User: The target is a Nudix hydrolase domain-containing protein from Katanobacteria, possibly one domain of it. Every structure and every effect on binding discussed here comes from computation, not from a laboratory measurement.

Target sequence: MNAEKIADHIAVAITKNKTGKVLIIERVRPERGYDSTHLTWAFPGGRLEVDESPEDAVVREVSDETGYTVVPLKKISERKHPQFDFYIYYVACDLDVTKIRPANEVHEVLSAKWVEPGDLLNYFETNLDPKVAKYLGVEVNKVDAK

Starting binder, a 71-residue minibinder: NDALEMLLEALKEAFQQLLNMVKRMYYASKARARRSGRRRRGEVMSDEEYERLIRFIQQMLQMMVEMLLRQ

This is the structural model for those sequences.
Amino acid sequence: MNAEKIADHIAVAITKNKTGKVLIIERVRPERGYDSTHLTWAFPGGRLEVDESPEDAVVREVSDETGYTVVPLKKISERKHPQFDFYIYYVACDLDVTKIRPANEVHEVLSAKWVEPGDLLNYFETNLDPKVAKYLGVEVNKVDAK
Amino acid sequence: NDALEMLLEALKEAFQQLLNMVKRMYYASKARARRSGRRRRGEVMSDEEYERLIRFIQQMLQMMVEMLLRQ
């Protein structure tokens, strides 16, 4: 354990349902990035707690933000985010359709949507991680990846 | 049991759309009140009422999912 606090480490869930749609959330107060981009729409997730794995973090954060239960499958990618001052883990998840609970956070998330992967770029101001795009079958234009 | 799982997914999506609508209305109302300088008088919904409505909708969804799983 190299640091007690990993405040700059974020895990997000790449969650597909049975119809192949992907879960995204709209935040009430988006964060602003280096190049004036905003994290208005994002994959659900948040900061890792002390000694918490990225897999455990996404289960906790998705439950808190949406009330959905997800099953982590694998870590797709990890990197320093190109537009924000944090390190990010992308965790592939399946939705457990049999479970639902009231979300703990009712003021931080404005909306949640299940969207076709091909529509993700209509929502995000940031470019998708190349490995996440491959996992989702989304074409990433080199011009958009700047 | 794919049919049941598809029904549960559809139900969750429908309730999510309802939650999104309620939240959008609440935050839009708050933003208008803030911009106009209007004091909190006669607002459609207080923060406490908003939390109760959201929680009620979420609990309804949870109950319906549990009921369908018993079938």

The first step makes two mutations in this binder, Glu5 to Gln on the first helix and Glu51 to Trp on the second. What happens?

Advisor: The double mutant is expected to be a much weaker binder, so the start remains the working design. Glu5 forms a salt bridge with the target's Lys18; Gln5 keeps only a hydrogen bond and the contact with target Val97. Glu51 touches target Val106 and His107, while Trp51 meets target Glu105 instead. A likely factor is the lost charge at position 5, since a neutral side chain answers a lysine less strongly, but the two mutations can't be separated.

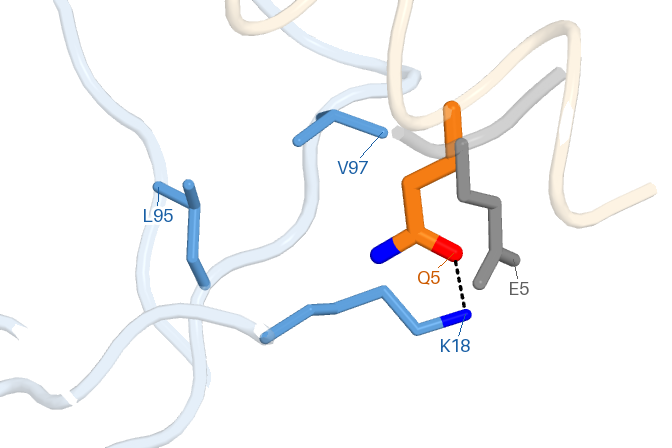
Glu5 to Gln beside target residues Lys18, Leu95 and Val97, with the old side chain in gray, the new one in orange and the target in blue. Throughout, dashed lines are the polar contacts of just the one model drawn; the description keeps to bonds found in a majority of the models.

User: The next step takes Tyr27 to His on the first helix and Tyr50 to Lys on the second. How does that do?

Advisor: It is predicted to bind much more weakly, and it is dropped. Tyr27 hydrogen-bonds to target His107, both its side chain and its backbone, and rests against Val28 and Leu110. His27 keeps only those last two contacts. Tyr50 hydrogen-bonds to the backbone of target Val106, and Lys50 finds no lasting partner. The lost hydrogen bonds at both positions probably matter, though their shares are unknown.

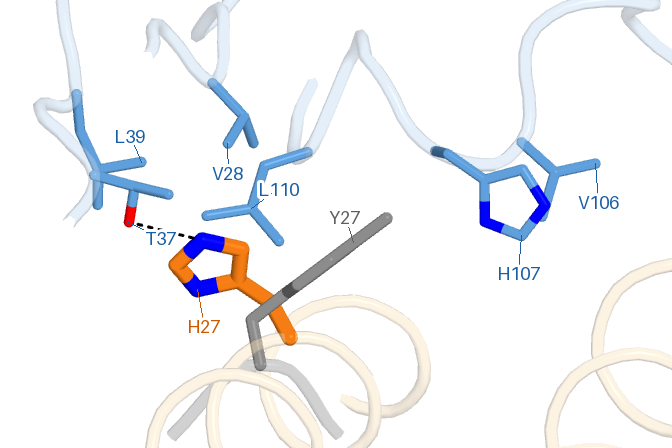
Tyr27 to His, near target residues Val106, His107 and Leu110.

User: Now Asn20 to Leu on the first helix, together with Tyr50 to Asn on the second?

Advisor: This pair is also expected to be a much weaker binder, and the working design stays as it was. Asn20 sits against target Ser111 and hydrogen-bonds to the backbone of Ala112; Tyr50 holds the backbone of Val106. With both changed, the model finds no dependable placement, so there are no new contacts to compare. Leucine's side chain cannot hydrogen-bond, which may be part of the reason.

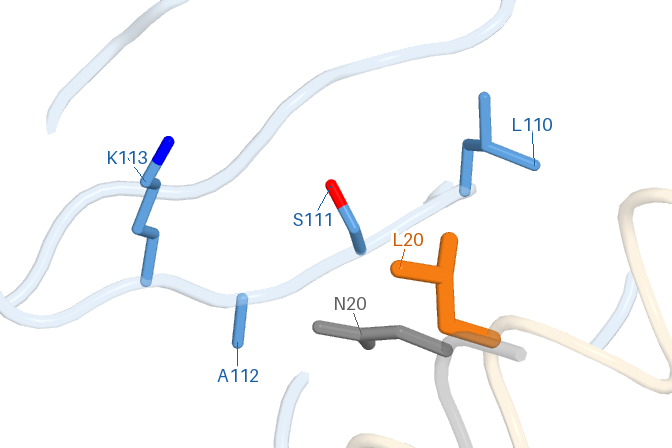
Asn20 to Leu, near target residues Ser111 and Ala112.

User: The step after that changes Lys12 to Ile in the first helix and Gln58 to Val in the second. What is the result?

Advisor: The new version is expected to be a stronger binder, and it becomes the working design. Lys12 lies along target Tyr68, Val97 and Ile100 and hydrogen-bonds to the backbone of Asp96, Val97 and Lys99. Ile12 gives up those hydrogen bonds but keeps all three side-chain neighbors. Gln58 touches only target Pro102, whereas Val58 also reaches Ile100 and Arg101. A plausible reading is that nonpolar side chains suit this largely nonpolar patch, though the step doesn't show which mutation helps more.

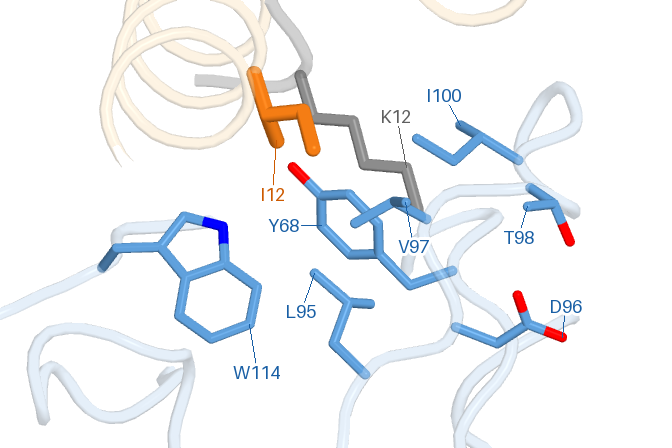
Lys12 to Ile, near target residues Tyr68, Val97 and Ile100.

User: On that design, Glu5 to Val and Met6 to Leu, neighbors near the start of the first helix?

Advisor: The pair is predicted to be a weaker binder and isn't kept. Val5 still lies against target Lys18, and Leu6, like Met6, only grazes Thr19. The larger change is that the whole binder shifts, and Ile12 loses Tyr68, Val97 and Ile100. Valine brings no negative charge to Lys18, which may contribute, but the contacts don't show what causes the shift.

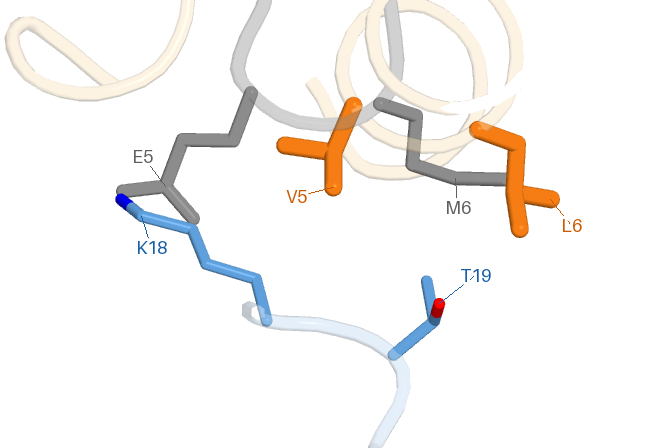
Glu5 to Val and Met6 to Leu, near target residues Lys18 and Thr19.

User: And Glu5 to Val again, this time with Tyr50 to Leu on the second helix?

Advisor: That combination is expected to be a much weaker binder, so the working design is unchanged. Before the step, Glu5 lies against target Lys18 and Tyr50 against Val106. Afterward the model can't place the binder reliably, leaving no contacts to read. Losing the acid opposite Lys18 may again play a part, but nothing here separates it from the change at position 50.

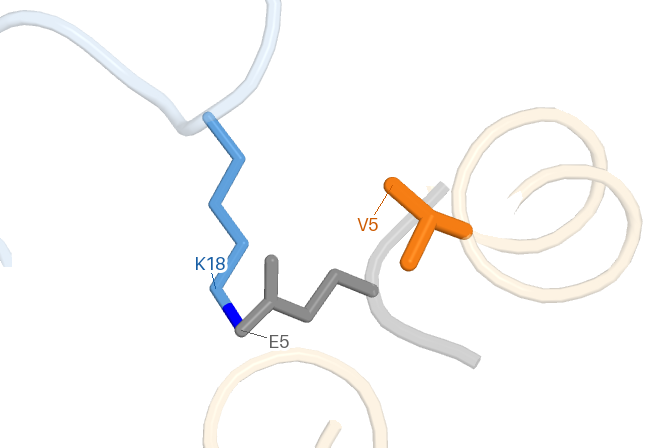
Glu5 to Val, near target residue Lys18.

User: Next come two trims on the second helix, Val58 to Ala and Leu61 to Val. What do they do?

Advisor: Together they are predicted to give a weaker binder, and they are not carried forward. Val58 covers target Ile100, Arg101 and Pro102; Ala58 keeps only Pro102. Leu61 sits firmly on Ile100, which Val61 merely brushes. Phe15 of the binder moves onto Ile100, without making up the difference. The likely reason is that smaller side chains leave less nonpolar surface against Ile100.

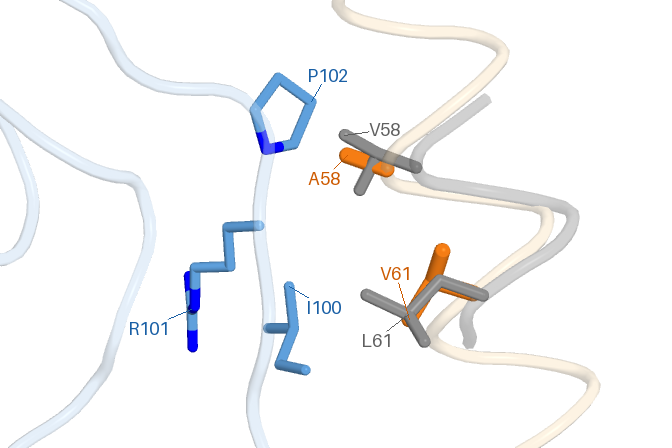
Val58 to Ala and Leu61 to Val, near target residues Ile100, Arg101 and Pro102.

User: Then Glu9 to Asp and Asn20 to Tyr, both on the first helix?

Advisor: This one is expected to be a much weaker binder, and the working design stands. Asp9 still meets target Asn17, Lys18 and Thr19 but loses the hydrogen bond to Thr19's side chain. Tyr20 touches Leu110 and Ser111, yet no longer hydrogen-bonds to the backbone of Ala112. That missing bond is a reasonable suspect, though the change at position 9 could also contribute.

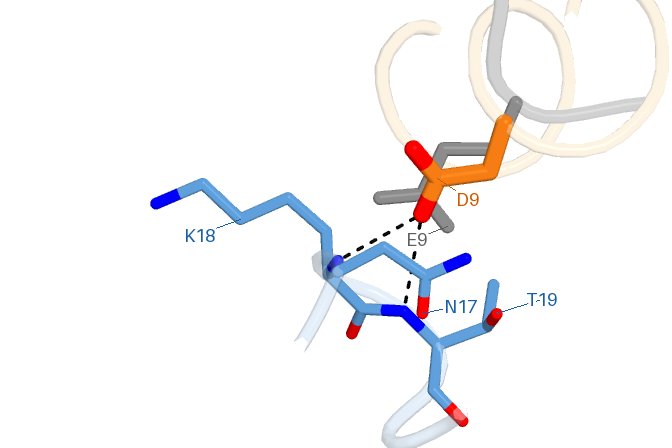
Glu9 to Asp, near target residues Asn17, Lys18 and Thr19.

User: Position 9 comes up again: Glu9 to Tyr, with Tyr27 to Gln further along the same helix. How does it fare?

Advisor: It is predicted to be a stronger binder, and it becomes the new working design. Glu9 hydrogen-bonds around target Lys18 and Thr19. Tyr9 loses those bonds but stays against Asn17, Lys18 and Thr19 and adds Val97. Gln27 lets go of His107 while keeping Leu110 and a hydrogen bond to the backbone of Val106. Nearby, the binder's Lys23 gains contacts with Glu105 and Val106. Tyrosine's broad aromatic surface may suit the stretch from Asn17 to Val97, but the credit can't be divided between the two mutations.

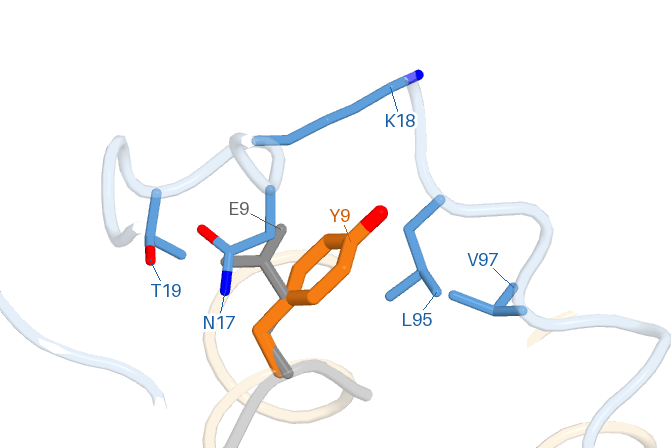
Glu9 to Tyr, near target residues Asn17, Lys18, Thr19 and Val97.

User: On this newer design, Met6 to Leu on the first helix and Glu51 to Ala on the second?

Advisor: The prediction is a binder of about the same strength, so the working design is left alone. Leu6 touches target Thr19 more lightly than Met6 does. Glu51 has no lasting target contact in this design, and neither does Ala51. With so little contact at stake, a small effect is unsurprising.

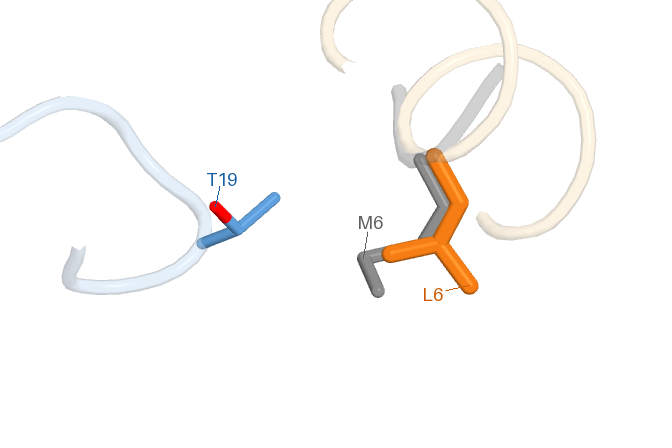
Met6 to Leu, near target residue Thr19.

User: What about Gln17 to Glu on the first helix with Val58 to Gln on the second?

Advisor: It is expected to be a much weaker binder and goes no further. Glu17 gains a salt bridge with target Lys113, where Gln17 had no lasting contact. Gln58, however, keeps only Pro102 and gives up Ile100 and Arg101, while Lys23 and Gln27 lose hydrogen bonds to the target's backbone. Polar glutamine probably suits the Ile100 patch less well than valine, though that may not explain the whole drop.

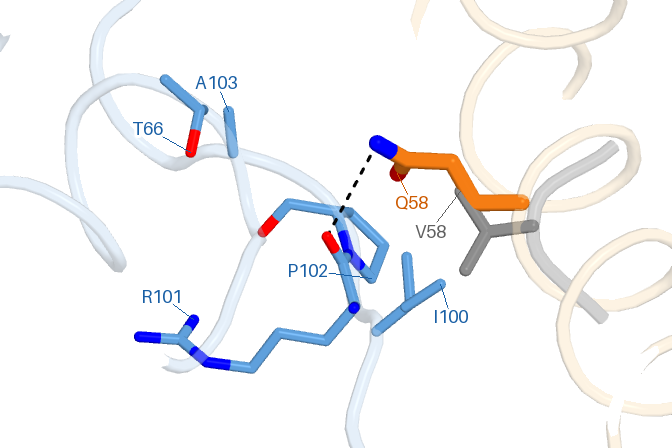
Val58 to Gln, near target residues Ile100, Arg101 and Pro102.

User: Val58 to Gln again, now with Tyr50 to Leu, both on the second helix?

Advisor: This version is predicted to be a weaker binder, and it is set aside. Gln58 now hydrogen-bonds to the backbone of target Thr66 and Ala103, but it still loses Ile100 and Arg101. Position 50 makes only slight contact either way, Tyr50 with Val106 and Leu50 with His107. The new hydrogen bonds apparently don't repay the lost nonpolar contact, if position 58 is what matters here.

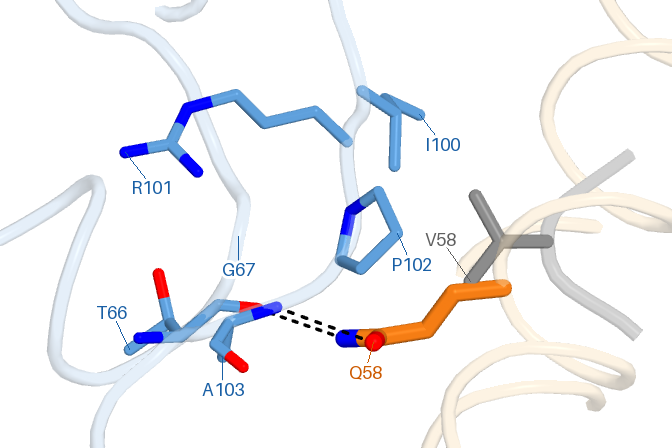
Val58 to Gln, near target residues Thr66, Ile100, Pro102 and Ala103.

User: Next, Asn20 to Gln and Lys23 to Tyr, one turn apart on the first helix?

Advisor: The pair is expected to be a much weaker binder, so nothing changes in the working design. Asn20 hydrogen-bonds to the backbone of target Ala112, and Lys23 to the backbone of Glu105 and Val109. After the mutations, no placement is reliable enough to interpret. Glutamine is polar like asparagine but longer, so size may matter at position 20; the change at 23 could equally be to blame.

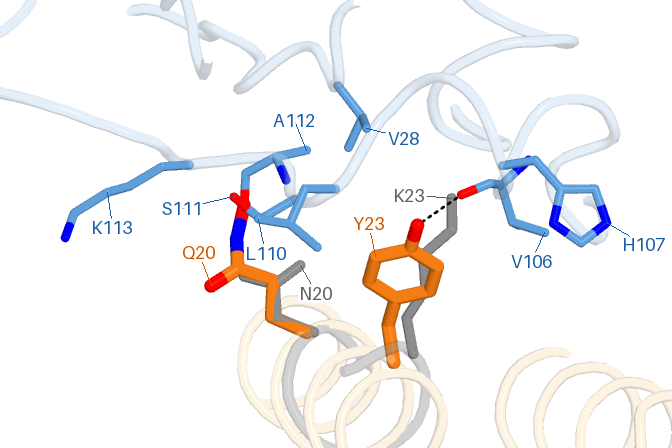
Asn20 to Gln and Lys23 to Tyr, near target residues Val106, Leu110, Ser111 and Ala112.

User: Then Gln27 to Ile and Lys30 to Gln, toward the end of the first helix?

Advisor: About equal strength is predicted, and the working design is kept. Ile27 loses the hydrogen bond to the backbone of target Val106 and only skims Val106 and Leu110. Position 30 has no lasting target contact before or after. Arg24 and Tyr26 of the binder pick up Leu110 and Val106, which may offset the loss.

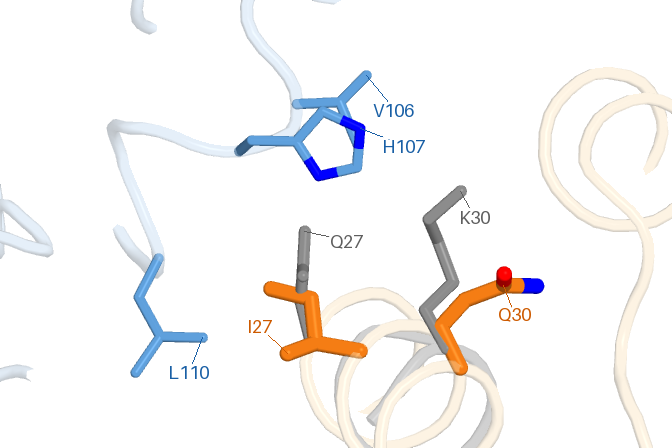
Gln27 to Ile and Lys30 to Gln, near target residues Val106, His107 and Leu110.

User: How about Leu8 to Trp and Gln27 to Phe, both on the first helix?

Advisor: The outcome is a weaker predicted binder, which is not adopted. Trp8 meets target Val97 more firmly than Leu8 does, but Val65 on the second helix loses that same valine. Phe27 rests on Val28 and Leu110 without the hydrogen bond to the backbone of Val106. Bulky Trp8 may be crowding Val65 out, though the contacts don't settle which mutation costs more.

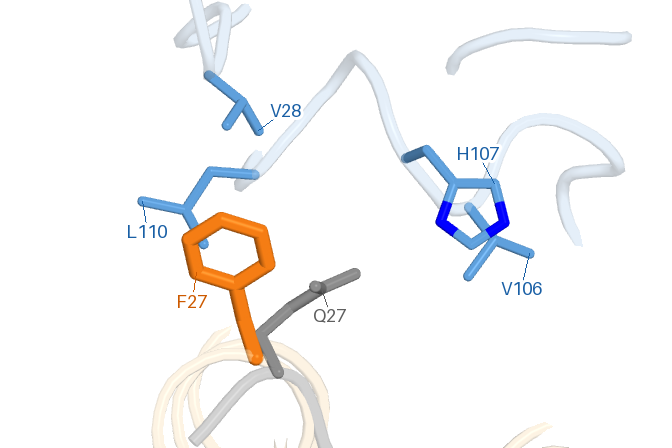
Gln27 to Phe, near target residues Val28, Val106 and Leu110.

User: Now Tyr9 to His on the first helix and Val58 to Phe on the second?

Advisor: This is expected to be a weaker binder, and both mutations are left out. His9 keeps target Asn17, Lys18 and Val97, adds Leu95 and a hydrogen bond to the backbone of Lys18, but loses Thr19. Phe58 holds everything Val58 does and adds Gly67. Meanwhile Lys23 loses Glu105 and Val106. The local contacts look good, so they don't account for the result by themselves.

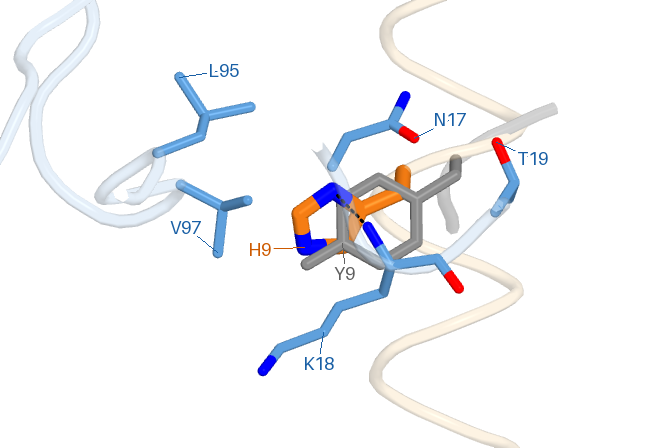
Tyr9 to His, near target residues Asn17, Lys18, Thr19, Leu95 and Val97.

User: And Lys23 to Val on the first helix with Tyr50 to His on the second?

Advisor: A much weaker binder is predicted, and the working design stays. Lys23 hydrogen-bonds to the backbone of target Glu105 and Val109 and lies along Val106 and Leu110. Val23 does none of this; the binder shifts and Val23 ends up against Pro102. His50 has no lasting contact, where Tyr50 had only a slight one. Valine's side chain can't hydrogen-bond, which probably contributes.

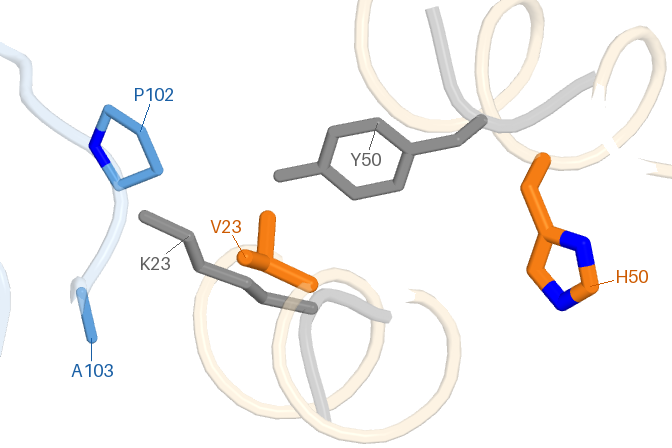
Lys23 to Val and Tyr50 to His, near target residues Pro102 and Ala103, with the old binder laid onto the new pose.

User: Next, Leu8 to Met on the first helix and Ile54 to Thr on the second?

Advisor: Little change in strength is expected, so the working design is retained. Met8 makes fuller contact with target Val97 than Leu8, while Thr54 only skims Pro102, where Ile54 sat firmly. A small gain and a small loss may cancel.

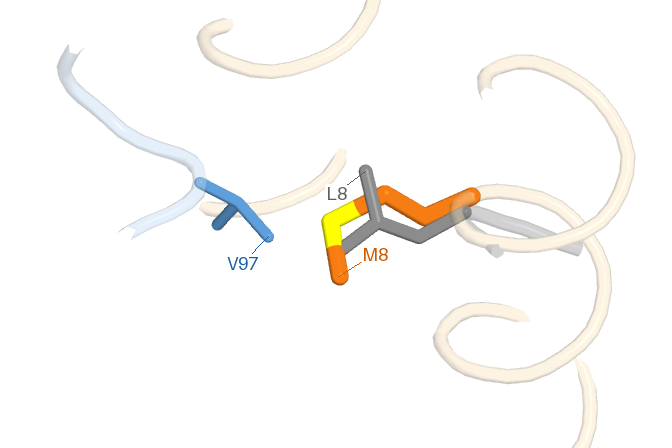
Leu8 to Met, near target residue Val97.

User: Which design is the best overall, then?

Advisor: It is the one with Tyr9, Ile12, Gln27 and Val58, predicted to be a stronger binder than the start.

Final binder: NDALEMLLYALIEAFQQLLNMVKRMYQASKARARRSGRRRRGEVMSDEEYERLIRFIVQMLQMMVEMLLRQ

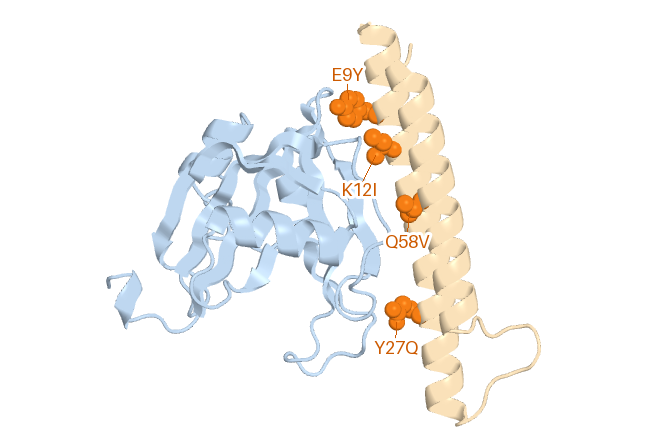
The whole final complex, with the target in pale blue, the binder in pale orange and the side chains that differ from the start as orange spheres.

User: So what does this target want from a binder?

Advisor: The predictions favor a first helix that changes character along its length. Near its start, an acid at position 5 suits target Lys18; both neutral replacements appear only in weaker predicted designs, though always with a partner mutation. Position 9 favors Tyr over Glu, Asp or His, again with partners. Position 12 favors nonpolar Ile beside Tyr68 and Val97.

Further along, the target's backbone wants hydrogen bonds. Asn20 serves Ala112, and Leu, Tyr and Gln there all coincide with large predicted losses. Lys23 serves Glu105 and Val109, and neither Tyr nor Val replaces it successfully. Position 27 is more forgiving: Gln and Ile come out about equal, while His and Phe appear in weaker designs.

The second helix should cover Ile100 and Pro102 with medium-sized nonpolar side chains. Val58 is favored over Ala, Gln and Phe, and Leu61 is better not trimmed. Tyr50 is best left alone, since every design that changes it is predicted to be weaker, though never in isolation. Conservative changes at positions 6, 8 and 54 can cost little.

What to avoid, then, is removing the acid near Lys18, replacing Asn20 or Lys23, and putting small or polar side chains against Ile100. Adding a contact is no guarantee either: the salt bridge from Glu17 and the extra reach of Phe58 both appear in designs predicted to be weaker.